The site on TabA, a toxin-antitoxin biofilm protein from Rikenellaceae, poses a problem of mixed chemistry. Its strands and loops present nonpolar side chains among acidic and basic ones, so a partner has to cover greasy surface while accommodating charges of both signs. The partner here is a 91-residue minibinder. All structures and binding outcomes described are computational predictions, and none has been measured in an experiment.

Target sequence: MIFDSLKNHALYHALCPRFERAFDYILSTDLAALAAGRHAIDGDDIFVNVIECDLKKPADAKLEIHDEYIDIQVVVSGLESFGWSERADVRLPLGDFDSGKDIRFFDDAPQTYYTLKPGQFTIFMPDDAHAPMVGEGRVKKLIVKVRR

Starting binder: GVEVDSFSEGSMIFINVTDKNGNVVLLSADLFEKKASVYRDDMGLSEEAKEEVVSLLIDAMKNRPPGMSDDEFEKKLAAIAKKYIARVTGQ

Structure prediction before any mutation:
């Protein structure tokens, strides 16, 4: 898992061929004005979900994993906390892997939590189990999906 | 009339209702918590109307038909929001 400021984005471009294009979009877009919804950046290889919603209590945020896509998540407004565990350590599935949505959920309590403020990002690789949307109040955020 | 679009992220379904002038109502529904919210309203819905559409989405989640796929259920929630908002806005 990666947690850093957007000013440091270039440190991570070598991790995935598509990261440079994904971060170029994030840095060149007026994120506060970006409309809620799903936007294509590069066909199905890079797209973004832009959401505004209420945050939830830790007990209500389930750990999830992805196989095909990497998450780059950016906080635009609000304070969002994330639960994190190693995928290899989760033991309590809440169903089968959904290949159509590229997701599986788990009832395990996250090992740790950390908080992003506006201008910060986190990256979840397939081995990162993460519980998003934790905190109080509302958030505006981007979830950039980058095909491996 | 109004148009509706939706997408999924994690356990959440996000619903965008848009009128002909580009005004939006943005809603969310959490399939695990069975909670819903109106998080943006450019159409001037009353607080009562916002509470009612949220209640309709919550009721639909509590009464979800057994065996309905998440994709079909997403479309059902979007249709509920579209129908209600069209009615209360006279569209």
């Amino acid at each position: 898992m990666i947690f850093d400021s957007l000013k440091n984005h270039a440190l991570y471009h070598a991790l995935c061929p598509r990261f440079e294009r994904a971060f170029d979009y994030i840095l060149s877009t007026d994120l506060a004005a970006l409309a809620a919804g799903r936007h294509a950046i590069d066909g199905d290889d890079i797209f973004v979900n832009v959401i505004e919603c209420d945050l939830k209590k830790p007990a209500d945020a389930k750990l999830e994993i992805h196989d095909e896509y990497i998450d780059i998540q950016v906080v635009v407004s609000g304070l969002e906390s994330f639960g994190w565990s190693e995928r290899a350590d989760v033991r309590l599935p809440l169903g089968d892997f959904d290949s159509g949505k590229d997701i599986r959920f788990f009832d395990d309590a996250p090992q740790t939590y950390y908080t992003l403020k506006p201008g910060q990002f986190t990256i979840f690789m397939p081995d990162d189990a993460h519980a998003p949307m934790v905190g109080e109040g509302r958030v505006k955020k981007l979830i950039v999906k980058v095909r491996r | 009339g109004v148009e509706v679009d939706s997408f999924s992220e994690g356990s959440m379904i996000f619903i965008n209702v848009t009128d002909k002038n580009g005004n939006v109502v943005l809603l969310s529904a959490d399939l695990f918590e069975k909670k819903a919210s109106v998080y943006r309203d450019d159409m001037g819905l009353s607080e009562e109307a916002k509470e009612e559409v949220v209640s309709l989405l919550i009721d639909a989640m509590k009464n979800r038909p057994p065996g309905m796929s998440d994709d079909e259920f997403e479309k059902k929630l979007a249709a509920i929001a579209k129908k209600y908002i069209a009615r209360v806005t006279g569209q």

Residues marked "target" belong to TabA, and all others to the binder.

## Candidate 1: E33L

The loop swap E33L improves predicted binding over the start. E33 lies against target D60, bringing negative charges together. Leucine keeps that contact without the charge, which probably relieves repulsion. This design becomes the running best.

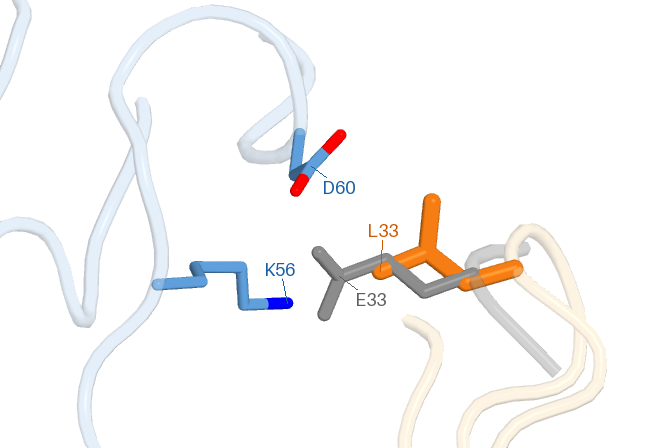
E33L beside target K56 and D60, with the old side chain gray, the new one orange and target residues blue. In every panel, a dashed line is a polar contact in that particular model; the text goes by what most predictions agree on, which may be fewer bonds.

## Candidate 2: M12E

With M12E, in strand 2, predicted binding is essentially unchanged. Methionine only grazes target K56 and M133, whereas glutamate forms a salt bridge with that lysine. The attraction may merely repay the cost of drawing both charges out of water. The swap is not kept.

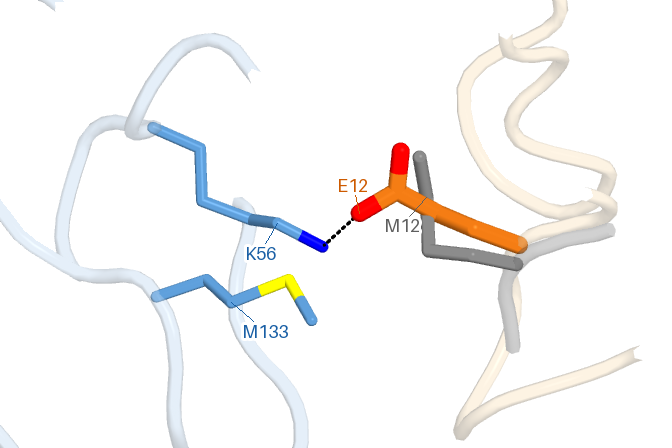
M12E near target K56 and M133.

## Candidate 3: E9L

E9L, in strand 1, is predicted to be very harmful. E9 hydrogen-bonds to target N49, pairs with target K145 and rests on target I51 and I143, although target E64 and D71 are unfavorably close. Leucine retains only the nonpolar packing, suggesting that the polar bonds are worth much more than the repulsion costs.

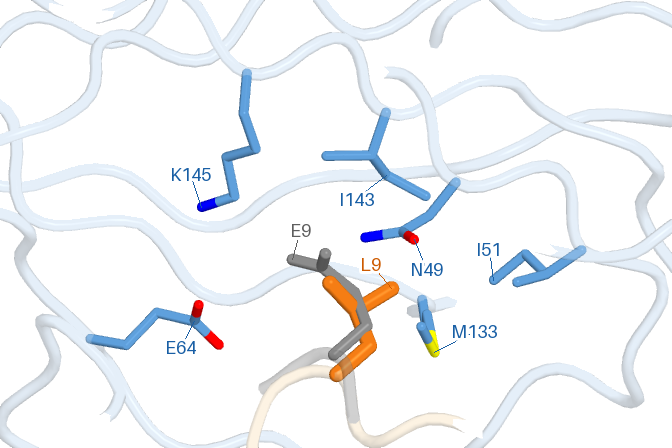
E9L among target N49, I51, E64, M133, I143 and K145.

## Candidate 4: F7S and D30Y

Combining F7S in strand 1 with D30Y in strand 3 greatly reduces predicted binding. The F7 ring covers target G37, N49 and I51, while serine just brushes the asparagine. Tyrosine at 30 trades a salt bridge with target K56 for packing against target D60 and a hydrogen bond to its backbone. Either loss could account for the decline.

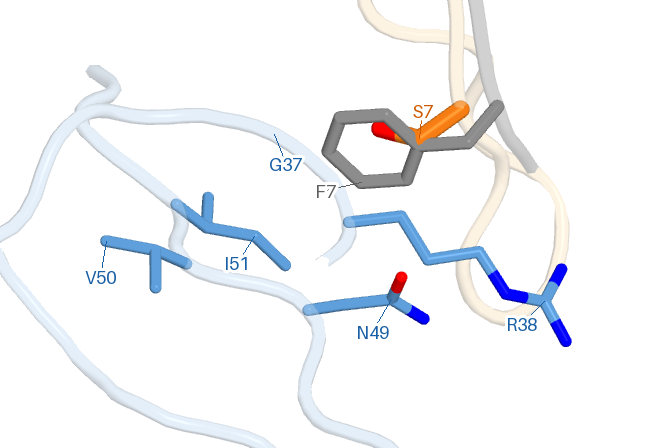
F7S with target G37, R38, N49, V50 and I51.

## Candidate 5: S8I and Y39A

The candidate carrying S8I in strand 1 and Y39A in strand 4 is expected to be a stronger binder. I8 still touches target K101, losing serine's hydrogen bond to it, and its backbone now bonds to target R38. A39 gives up tyrosine's contacts with target E52, settles against target C53 and keeps its own backbone bond to target R38.

Elsewhere, S37 gains a hydrogen bond to target D54, L26 meets target E52, and N16 rests on target A36. The strands may fit more closely, though neither swap can be credited alone. Both join E33L in the running best.

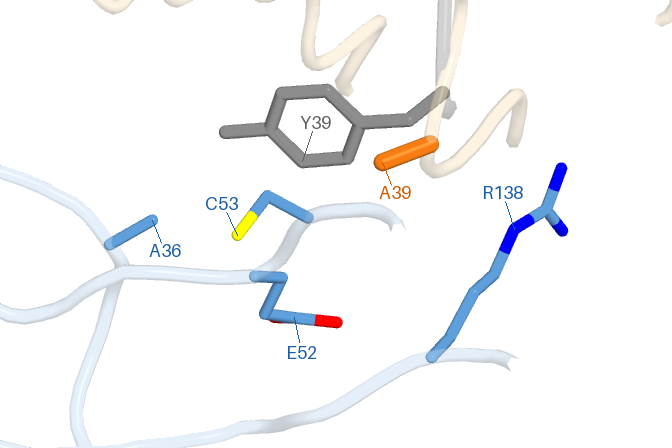
Y39A with target A36, E52, C53 and R138.

## Candidate 6: A39W

A39W reduces predicted binding relative to the new running best. Tryptophan reaches target C53 and D54, but the backbone bonds from positions 38 and 39 to target R38's fellow arginine, target R138, disappear, as does the S37 bond to target D54. The bulky ring probably holds strand 4 away from the surface.

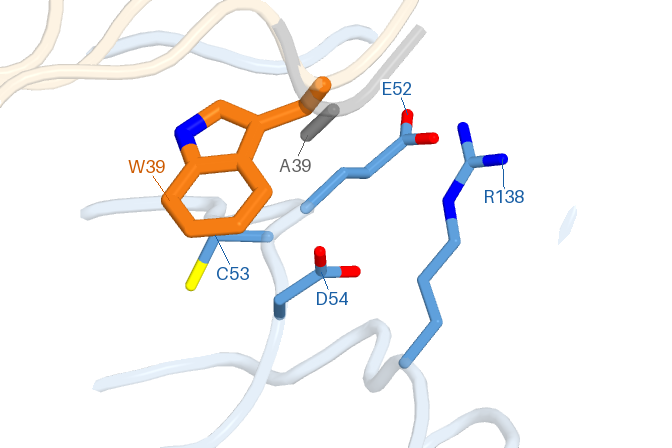
A39W beside target E52, C53, D54 and R138.

## Candidate 7: A39L

A39L is predicted to be harmful. Leucine touches target C53 as alanine does, yet loses the backbone bond to target R138, and S37 releases target D54. New hydrogen bonds from G10 and S11 do not compensate. Even moderate bulk seems to disturb the fit here.

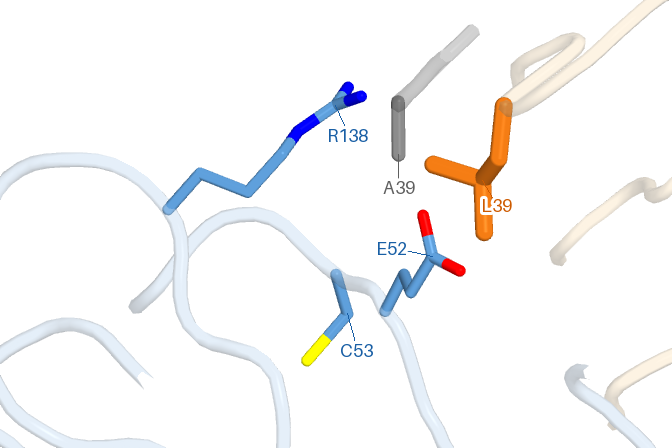
A39L beside target E52, C53 and R138.

## Candidate 8: D70H

D70H, in helix 2, is expected to give a weaker binder. Aspartate sits near the like charge of target D98 but forms a salt bridge with target K101. Histidine contacts target D98 and F105 instead, while E9, N16 and L26 each lose some packing. The lost bridge and these rearrangements may outweigh the relief from repulsion.

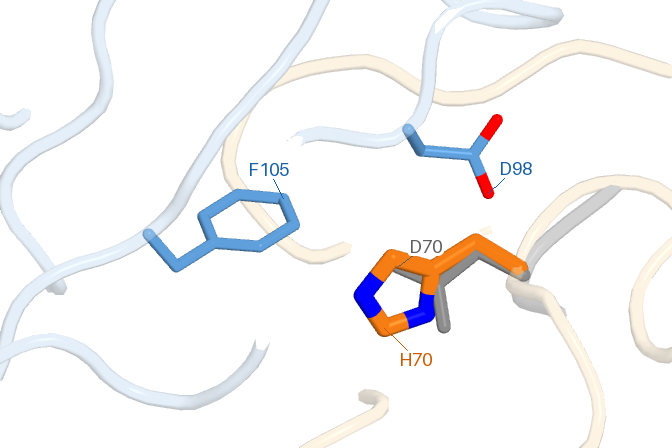
D70H near target D98 and F105, with the old binder laid onto the new pose.

## Candidate 9: E9P and N16H

With E9P and the strand 2 swap N16H, predicted binding is sharply reduced. Proline touches target I51 and M133 but cannot replace glutamate's bonds to target N49 and K145, and it generally suits strands poorly. Histidine preserves the hydrogen bond to the backbone of target A36, though not the packing there. The E9L result makes proline the likelier cause, but a contribution from N16H remains possible.

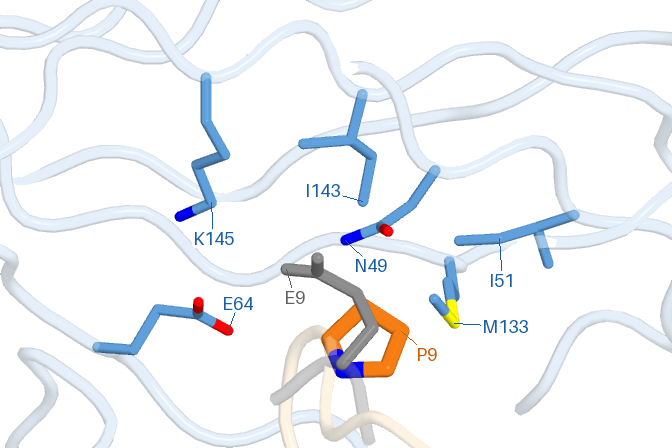
E9P among target N49, I51, E64, M133, I143 and K145.

## Candidate 10: V38D

The strand 4 swap V38D is expected to yield a much weaker binder. The backbone bond to target R138 survives, while A39 leaves target C53 and E9 approaches the acidic target D71. These changes hardly explain so large an effect. Aspartate favors strands far less than valine and may unsettle the binder's own fold.

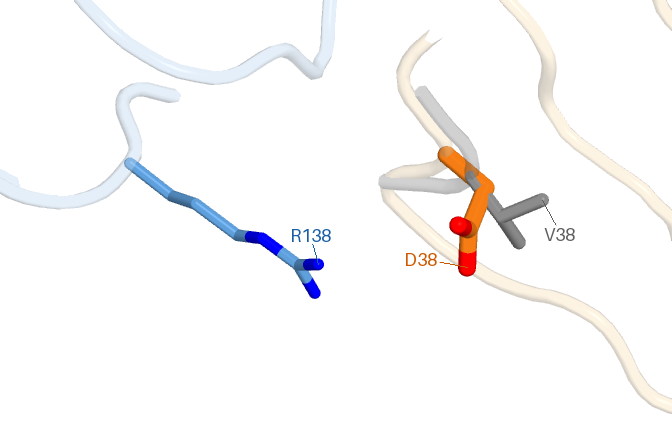
V38D next to target R138.

## Candidate 11: E9G

E9G reduces predicted binding. Glycine makes no lasting contact with TabA, forfeiting both the bonds to target N49 and K145 and the packing on target I51 and I143. The penalty is smaller than with leucine, perhaps because a gap lets water reach polar groups that a nonpolar side chain would shield.

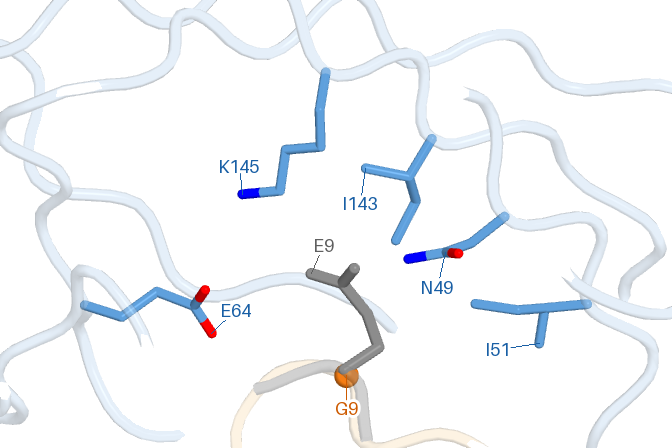
E9G with target N49, I51, E64, I143 and K145.

## Candidate 12: S37K

S37K, in strand 4, is predicted to be harmful. Lysine turns serine's hydrogen bond with target D54 into a salt bridge, but also brings positive charge near target R138, which loses its bond to the V38 backbone. A short, neutral side chain appears better suited to these oppositely charged neighbors.

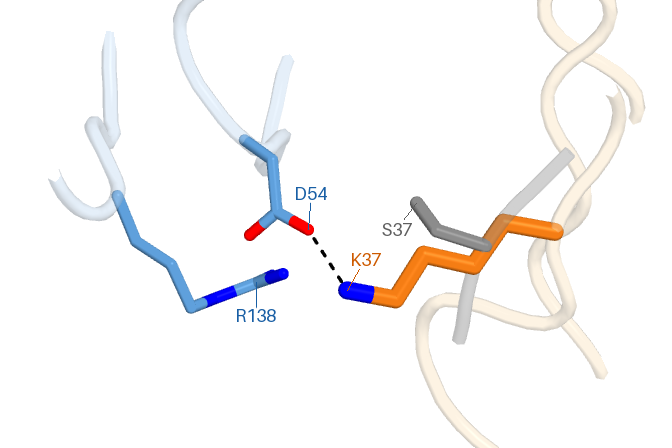
S37K near target D54 and R138.

## Candidate 13: L26T

After L26T, in strand 3, predicted binding is reduced. Leucine spans target A36 and E52, whereas threonine scarcely reaches the alanine. The binder shifts on the target, and N16 and S37 lose their hydrogen bonds across the interface. Leucine's nonpolar reach probably helps to seat the strands.

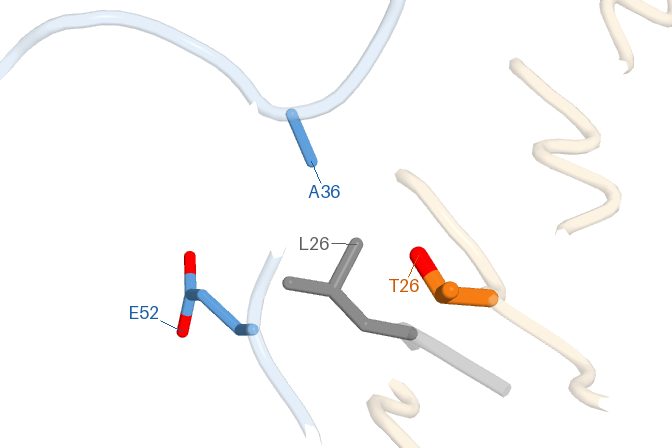
L26T with target A36 and E52.

## Candidate 14: L26R

The L26R candidate is expected to be a weaker binder. Arginine maintains contact with target A36 and E52 and adds a salt bridge to the latter, but N16 loses its hold on target A36. As with threonine, the cost may lie in disturbing this neighbor.

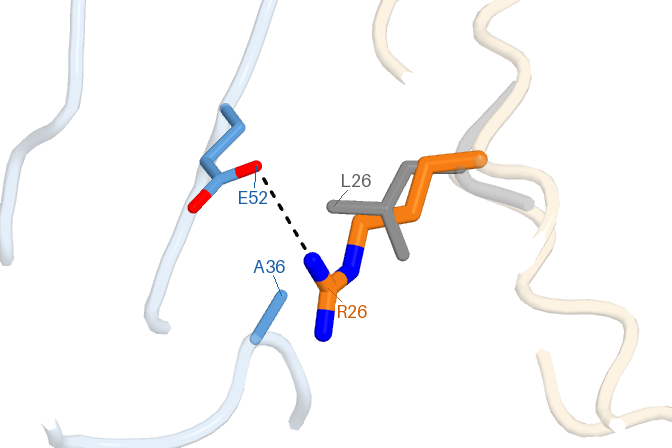
L26R with target A36 and E52.

## Candidate 15: E9A

E9A is predicted to be harmful. Alanine only skims target N49, I51 and I143 and has no charge to offer target K145. A new salt bridge from binder D71 to target K101 does not make up the difference. Glutamate's reach and carboxylate both seem to matter.

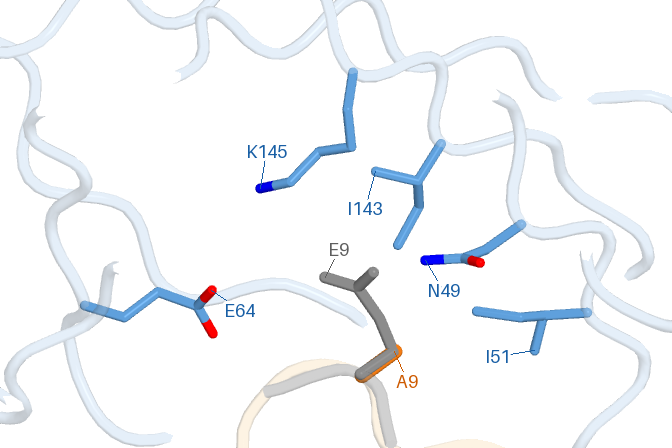
E9A with target N49, I51, E64, I143 and K145.

## Candidate 16: F14D

F14D, in strand 2, greatly reduces predicted binding. Phenylalanine covers the nonpolar patch of target I51, C53 and M133, while aspartate makes only glancing contact with the isoleucine. The swap likely both uncovers the patch and places a charge where nothing balances it.

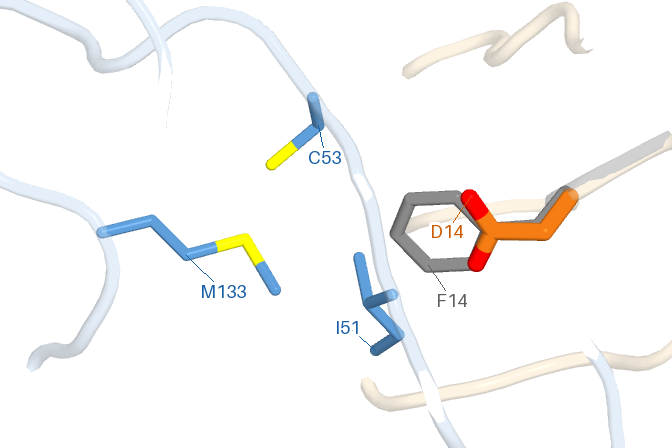
F14D facing target I51, C53 and M133.

## What the target asks of a binder

The best design overall is candidate 5, which carries S8I, E33L and Y39A. Its predicted binding is greatly improved over the start, and its interface is modelled with confidence.

Final binder: GVEVDSFIEGSMIFINVTDKNGNVVLLSADLFLKKASVARDDMGLSEEAKEEVVSLLIDAMKNRPPGMSDDEFEKKLAAIAKKYIARVTGQ

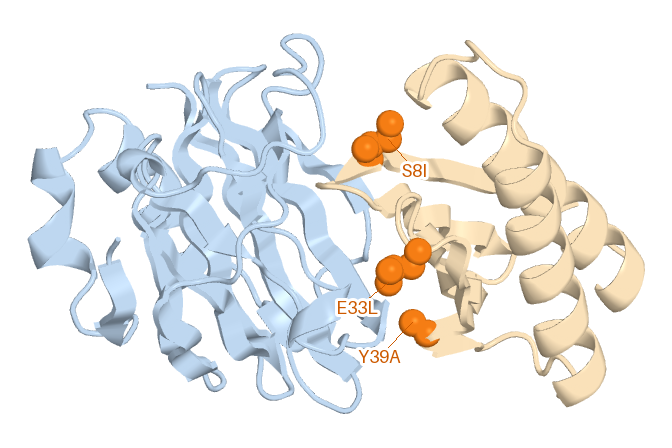
The final complex, with the target pale blue, the binder pale orange and side chains that differ from the start as orange spheres.

The predictions favor nonpolar cover around target I51, supplied by F14 and probably F7, although the latter is changed only in a pair. Alongside these rings they favor glutamate at 9, reaching target N49 and K145. Leucine suits position 26, over target A36 and E52, and position 33, where it avoids a like charge beside target D60. Aspartate is preferred to histidine at 70, near target K101, and isoleucine is accommodated at 8.

Along strand 4, the favored pattern is a short polar residue at 37, valine at 38 and a small residue at 39, which together allow hydrogen bonds to target D54 and R138. The changes to avoid are added bulk at 39, aspartate at 14 or 38, and loss of the glutamate at 9. An extra salt bridge is not enough by itself: those introduced at 12, 26 and 37 bring no predicted gain, and the last two come at the expense of existing hydrogen bonds.